# Side-chain swaps in a minibinder against an archaeal ArsR regulator

The site on this archaeal ArsR family transcriptional regulator posed a problem of mixed chemistry. A phenylalanine and several aliphatic side chains offered a greasy surface, but they lay among charged residues and exposed backbone groups, which are costly to bury without a polar partner.

Target sequence: MRDLVSTFGRSPRVLVLDFLLNNSTIDYCKSDIAARTGISRATLELFWNELIKTNIITRTRKIGRAEMYKLNKELPLVQKLMKLTNKKGDKK

Starting binder, 67 residues: MSEREKEYIKNRIQAEMFNILIKMSGFKVGSEEYKRLKREYERNIDRVAELTPDEELPGIKYELIKD

Computed backbone of the complex, before any changes:
């Protein structure tokens, strides 16, 4: 959702959350998230555990060695960010 | 302060505001940690507004955390 970047800029945390907000129905592994957002694995490692500890993302399943994650849509912050992106979509 | 310096500072404040939102998600709404972080987030709204004086109502887009 493009409103998140316009609201908070293009920092790595914003890029990851923007990606997950736009792709909230399926899960991704850590390396997929880094590849799809264009940030390095090293950069993602700086805040990855924080996303888990704050419950912004939750582990869904394990496929081989890959742990899969998606947004926690029950979290109030996630719900508020989804509303921010939906406001832009109402403008037609 | 130059326009480039203002933009640099604004971008850093915006990144910090988002980091604060992430941190707040780890605390209960009534906790002292949550309240402190919320005050810091709101102070940063004012700082961004100061750096964008020509923008109409610049702080409004950041009020998404209001209950």
């Amino acid at each position: 959702m493009r409103d998140l970047v316009s609201t908070f800029g293009r920092s790595p945390r914003v890029l990851v959350l923007d990606f997950l907000l736009n792709n909230s129905t399926i899960d991704y592994c850590k390396s997929d998230i880094a590849a799809r957002t264009g940030i390095s694995r090293a950069t993602l490692e700086l805040f990855w555990n924080e996303l888990i500890k704050t419950n912004i993302i939750t582990r869904t399943r394990k496929i081989g060695r890959a742990e899969m994650y998606k947004l926690n849509k029950e979290l109030p912050l996630v719900q508020k960010l989804m509303k921010l992106t939906n406001k832009k979509g109402d403008k037609k | 302060m130059s326009e480039r310096e203002k933009e640099y500072i604004k971008n850093r404040i915006q990144a910090e505001m988002f980091n604060i939102l992430i941190k707040m998600s780890g605390f209960k709404v009534g906790s002292e940690e949550y309240k402190r972080l919320k005050r810091e987030y709101e102070r940063n709204i004012d700082r961004v507004a100061e750096l964008t004086p020509d923008e109409e109502l610049p702080g409004i887009k950041y009020e998404l955390i209001k209950d």

All structures and outcomes were computed, so each change in binding is a prediction and not a measurement. Every step was made on the baseline, the best design up to that point. Residues belong to the binder unless assigned to the target.

At the start, helix 1 laid Met17, Phe18, Leu21 and Ile22 across the greasy surface, while helix 3 met the target's backbone at Ser6 and Thr7.

## Phe18Met + Glu50Ala

Predicted affinity fell with this pair, and the starting design remained the baseline. Methionine kept the hydrophobic neighbours of Phe18 but no longer reached target Arg13, and contacts made by Ser25, Tyr41 and Lys61 also lapsed. Binder position 50, in helix 2, had no lasting contact either way, so losing the broad aromatic ring was the likelier cause.

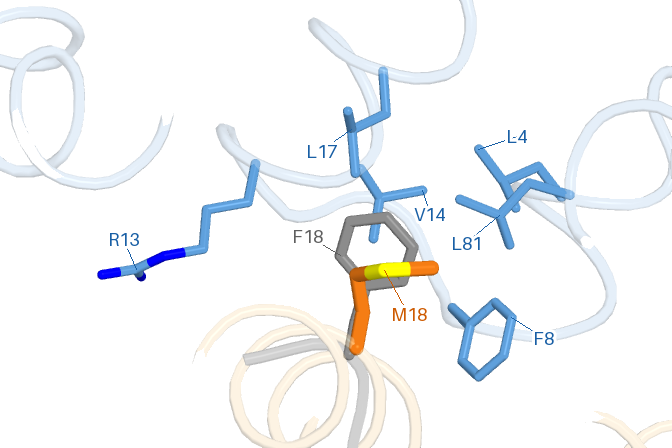
Phe18Met among target Leu4, Phe8, Arg13, Val14, Leu17 and Leu81, with the old side chain gray, the new one orange and the target blue. Dashes in these pictures mark polar contacts in a single prediction; some don't hold up in repeat predictions, and the text doesn't count them.

## Tyr62His

This helix 3 swap made the design more likely to bind, by the model, and was carried forward. Tyrosine had rested against target Thr7 and Phe8 and hydrogen-bonded to the threonine's backbone, whereas histidine made no persistent contact. Ile60 gained packing against target Arg2 and Leu84, while Tyr41 left target Phe8 and Lys61 lost its bond to target Ser6. Removing the larger ring may have let helix 3 settle differently.

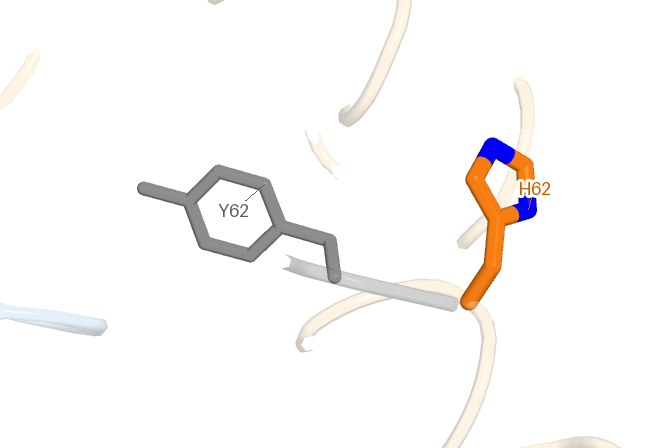
Tyr62His, with the old binder laid onto the new pose and no target residue near enough to draw.

## Glu56Ala + Glu63Lys

The modelled interaction became much weaker, and both helix 3 swaps were dropped. Glu56 had formed a salt bridge with target Arg2, and Glu63 had grazed target Lys80. The variant could not be placed reliably. Removing one negative charge and reversing another plausibly suited these basic neighbours poorly.

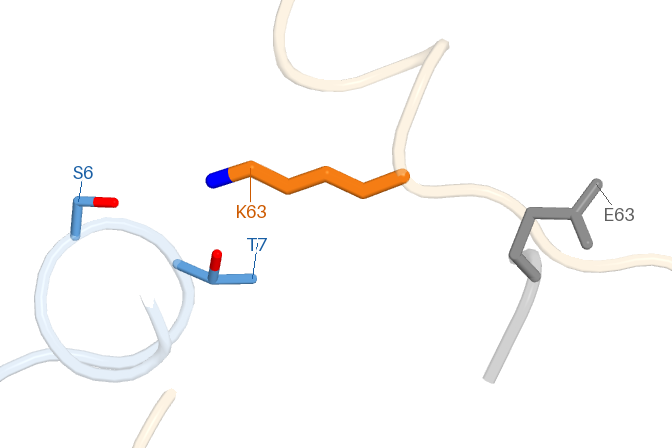
Glu63Lys laid onto the earlier pose, with target Thr7 and Ser6.

## Asn19Ser + Leu21Phe

Predicted affinity fell sharply with these helix 1 swaps, and neither was kept. The shorter serine still touched target Arg13 but lost asparagine's hydrogen bond to it. Leu21 had lain against target Phe8 and Leu77, while phenylalanine met target Leu77 and Leu81. Either the missing bond or the shifted packing could have been responsible.

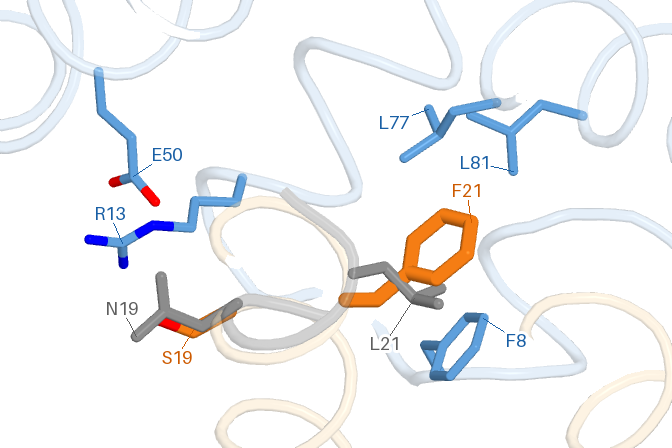
Leu21Phe and Asn19Ser with target Phe8, Arg13, Glu50, Leu77 and Leu81.

## Pro58Ile + Ile65Val

The modelled interaction grew stronger, and both swaps entered the baseline. Their own contacts explained little: position 58 stayed clear of the target, and position 65 still only brushed target Lys80. Elsewhere, Glu56 gained packing against target Arg2, and Lys61 bonded to the backbone of target Thr7. Replacing proline, which lacks a backbone amide hydrogen, may have steadied helix 3, where both swaps sat.

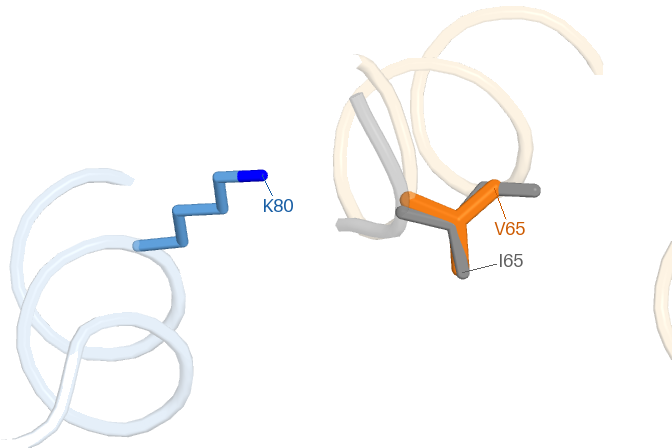
Ile65Val beside target Lys80.

## Glu40Gln + Lys61Tyr

Predicted affinity rose, making this variant the baseline. In helix 3, tyrosine preserved lysine's bond to the backbone of target Thr7 and its contact with target Phe8, and added packing against the threonine. Gln14 also bonded to that backbone, although Glu56 lost its packing against target Arg2. Position 40, in helix 2, stayed off the interface, so the new ring was the more plausible contributor, though it was never tested alone.

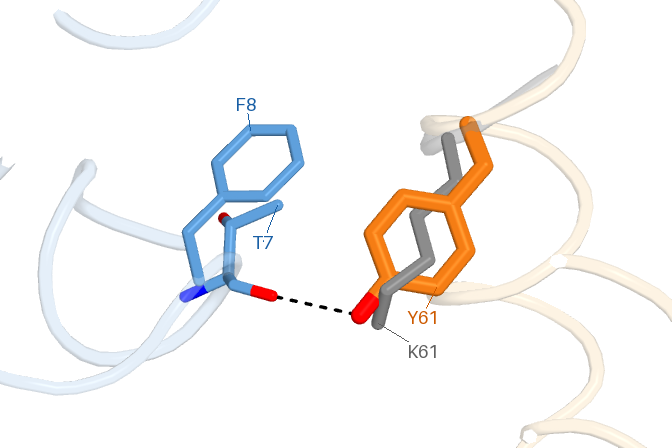
Lys61Tyr with target Thr7 and Phe8.

## Asn19Arg + Gly26Thr

By the model, this helix 1 variant was far less likely to bind, and it was set aside. Asn19 had hydrogen-bonded to target Arg13, and Gly26 had skimmed target Thr54. No dependable pose emerged afterwards. Arginine probably set like charges together, and the earlier serine result also fitted a need for asparagine's bond, but both steps included a second swap.

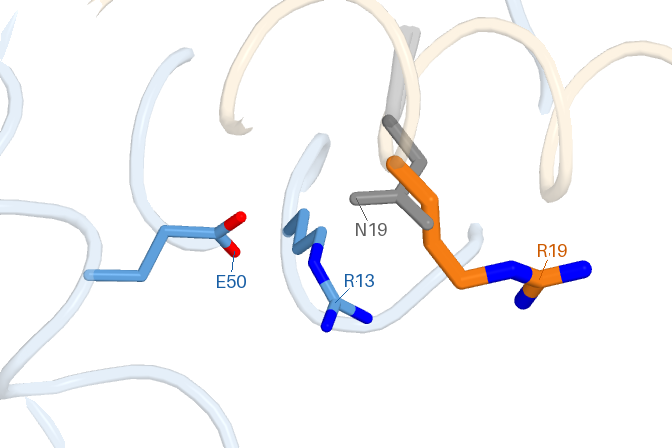
Asn19Arg laid onto the earlier pose, near target Arg13 and Glu50.

## Phe18Tyr + Leu21Met

This step greatly weakened the modelled interaction and was discarded. In helix 1, Phe18 had nestled among target Leu4, Phe8, Arg13, Val14 and Leu17, with Leu21 against target Phe8 and Leu77. The variant's placement was uncertain. A buried hydroxyl or a more flexible methionine could each have unsettled this largely nonpolar cluster.

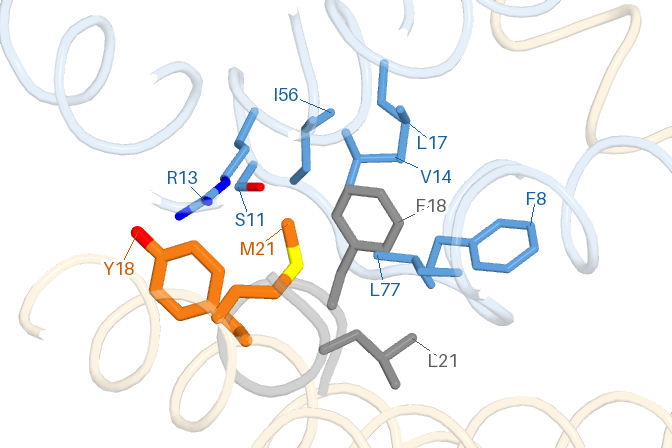
Phe18Tyr and Leu21Met with target Phe8, Ser11, Arg13, Val14, Leu17, Ile56 and Leu77.

## Met17Val + Ile60Phe

Predicted affinity fell, so the baseline stood. In helix 1, valine still touched target Phe8. In helix 3, phenylalanine kept the contact with target Leu84 but traded target Arg2 for Thr7. Leu64 gained target Leu84, and Ile22 lost target Leu51. These exchanges did not clearly explain the decline.

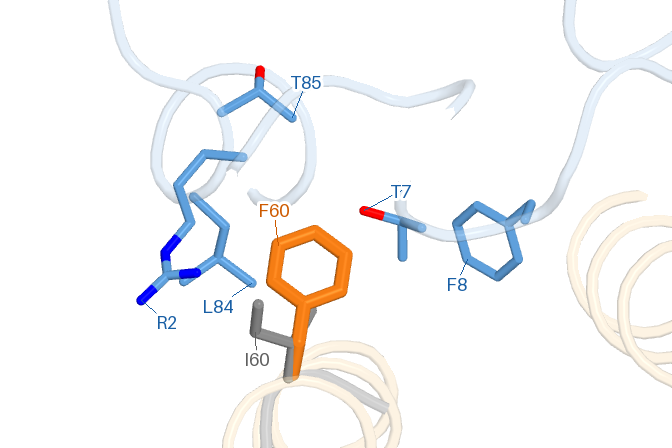
Ile60Phe with target Arg2, Thr7, Phe8, Leu84 and Thr85.

## Asp54Trp + Glu56Gln

The design became much less likely to bind, by the model, and the pair was dropped. Asp54, in the loop before helix 3, and Glu56, within that helix, had both formed salt bridges with target Arg2. Neither replacement carried a charge, and no trustworthy pose remained. Lost charge pairing was a likely reason, though tryptophan's bulk may have contributed.

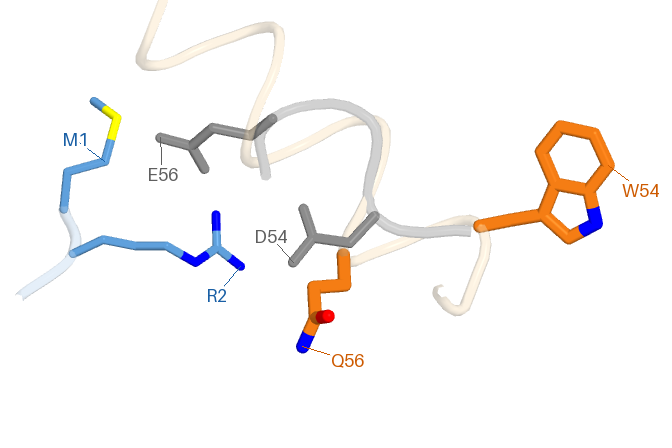
Asp54Trp and Glu56Gln laid onto the earlier pose, beside target Met1 and Arg2.

## Met17Phe + Lys66Arg

Predicted affinity fell steeply, and neither swap was retained. Position 17 in helix 1 still met target Phe8, and position 66 in the tail kept its backbone hydrogen bond to target Lys80. Only the contact between Ile22 and target Leu51 disappeared. A rigid ring might have nudged helix 1, but the contacts did not account for so large a loss.

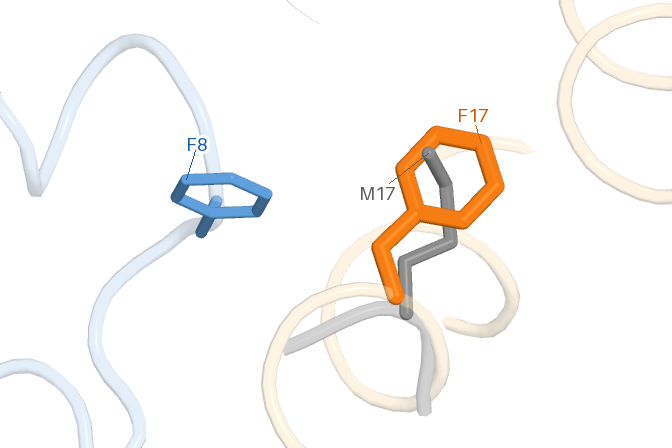
Met17Phe beside target Phe8.

## Gln14Ile + Leu64Arg

The modelled interaction got far weaker, leaving the baseline in place. Gln14, in helix 1, had bonded to the backbone of target Thr7 and touched target Phe8. Leu64, in helix 3, had leaned on target Phe8, Lys80 and Leu81. The variant had no well-defined pose. Isoleucine's side chain cannot hydrogen-bond, and arginine brought positive charge to a greasy spot beside a lysine, so either could have hurt.

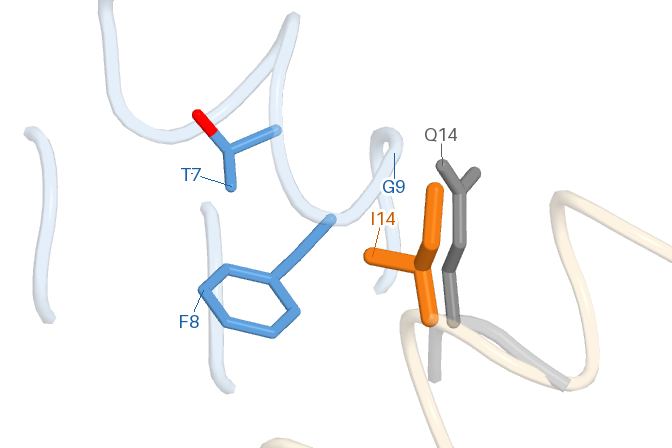
Gln14Ile laid onto the earlier pose, with target Thr7, Phe8 and Gly9.

## Lys23Asp + Lys66Tyr

Predicted affinity stayed about level, and the baseline was kept. Lys23, in helix 1, had only grazed target Glu50, and aspartate put a like charge near it without an evident net cost. Tyrosine in the tail preserved the bond to target Lys80, as might be expected of a bond made through backbone.

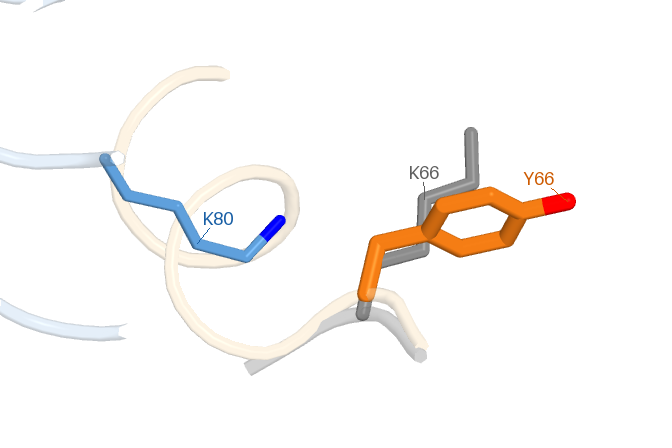
Lys66Tyr beside target Lys80.

## Phe18Tyr

On its own, this swap made binding far less likely, by the model, and it was rejected. Phenylalanine had fitted among target Leu4, Phe8, Arg13, Val14 and Leu17, but with tyrosine the binder could not be confidently positioned. The pocket probably lacked room or a polar partner for the hydroxyl. This swap could therefore have accounted for the Phe18Tyr + Leu21Met result, leaving the effect of Leu21Met unknown.

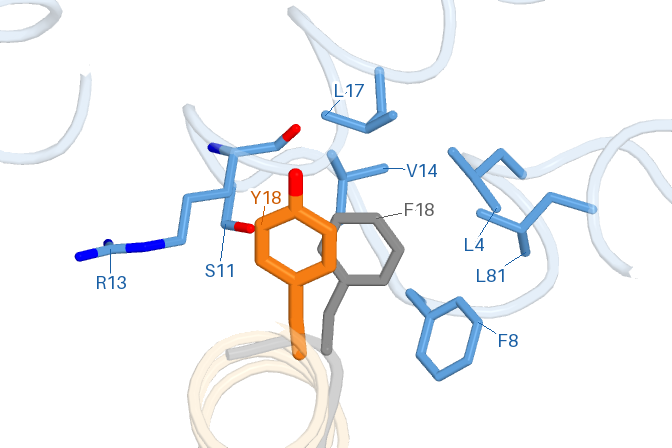
Phe18Tyr laid onto the earlier pose, among target Leu4, Phe8, Ser11, Arg13, Val14, Leu17 and Leu81.

## Tyr41Met + Leu57Phe

The modelled interaction weakened, and the pair was not adopted. In helix 2, methionine lost tyrosine's glancing contact with target Phe8. In helix 3, phenylalanine stayed against target Arg2 but moved from target Thr7 to Ser6. Glu56 regained packing against target Arg2, apparently too little to compensate.

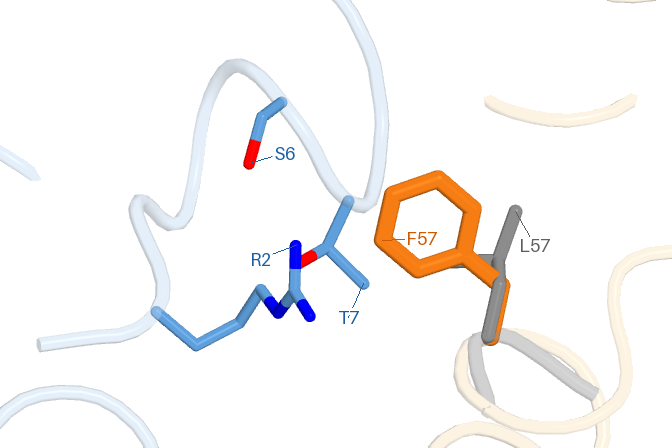
Leu57Phe with target Arg2, Ser6 and Thr7.

## Asn11Gly + Glu42Leu

By the model, this design was about as likely to bind as the baseline, which it did not replace. Neither position 11 in helix 1 nor position 42 in helix 2 held a stable target contact before or after, consistent with the neutral result.

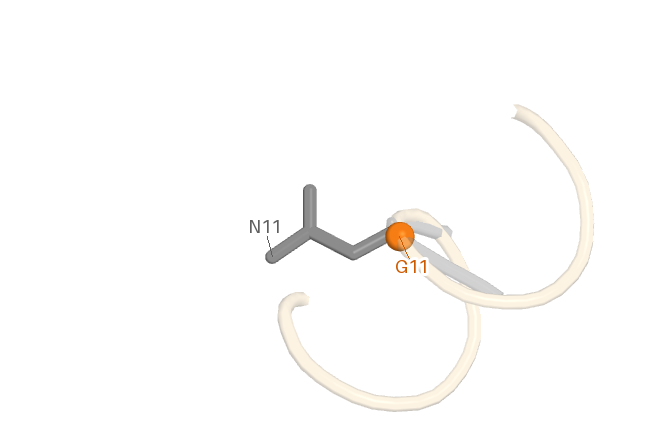
Asn11Gly, with no target residue close enough to show.

## Asp54Ala + Lys66Arg

Predicted affinity fell a long way, and both swaps were dropped. Alanine removed the loop's salt bridge to target Arg2. Without a reliable pose, the fate of the tail's bond to target Lys80 was unclear. The lost charge was a natural suspect, but Lys66Arg had also accompanied an earlier large loss and could not be cleared.

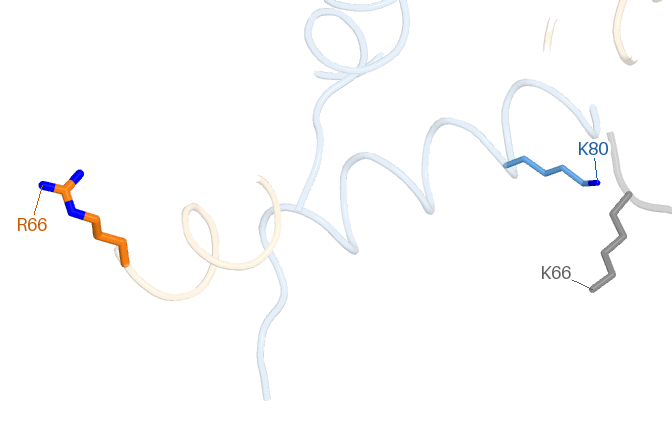
Lys66Arg laid onto the earlier pose, near target Lys80.

## The final design and what the target favored

The best design carried Glu40Gln + Pro58Ile + Lys61Tyr + Tyr62His + Ile65Val. Its predicted affinity was far above that of the start, and its interface was modelled with confidence.

Final sequence: MSEREKEYIKNRIQAEMFNILIKMSGFKVGSEEYKRLKRQYERNIDRVAELTPDEELIGIYHELVKD

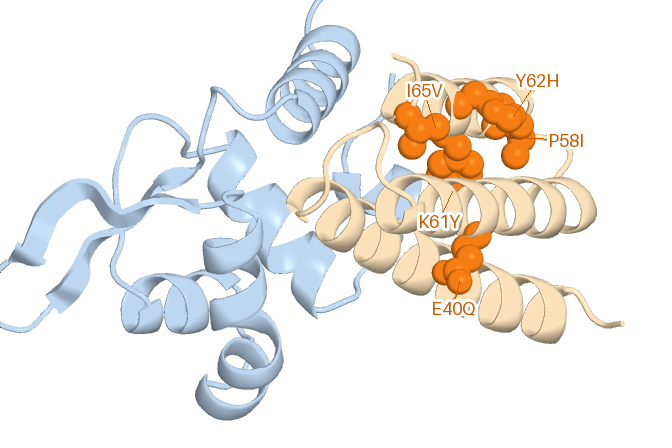
The whole final complex, with the target pale blue, the binder pale orange and the side chains that differ from the start as orange spheres.

The predictions favored a nonpolar face on helix 1, with Phe18 in the pocket and Met17, Leu21 and Ile22 around it. Neutral hydrogen bonders lined that face: Gln14 and Tyr61 for the backbone of target Thr7, and Asn19 for target Arg13. Acidic Asp54 and Glu56 paired with target Arg2, while aliphatic Leu57, Ile60 and Leu64 seated helix 3. Histidine was preferred to tyrosine at position 62, despite making less contact.

The clearest thing to avoid was a hydroxyl on Phe18. With less certainty, because the swaps came in pairs, the predictions also argued against neutralizing the acids near target Arg2, removing the amides at binder positions 14 and 19, placing phenylalanine at 17, 21, 57 or 60, and introducing lysine at 63 or arginine at 19, 64 or 66.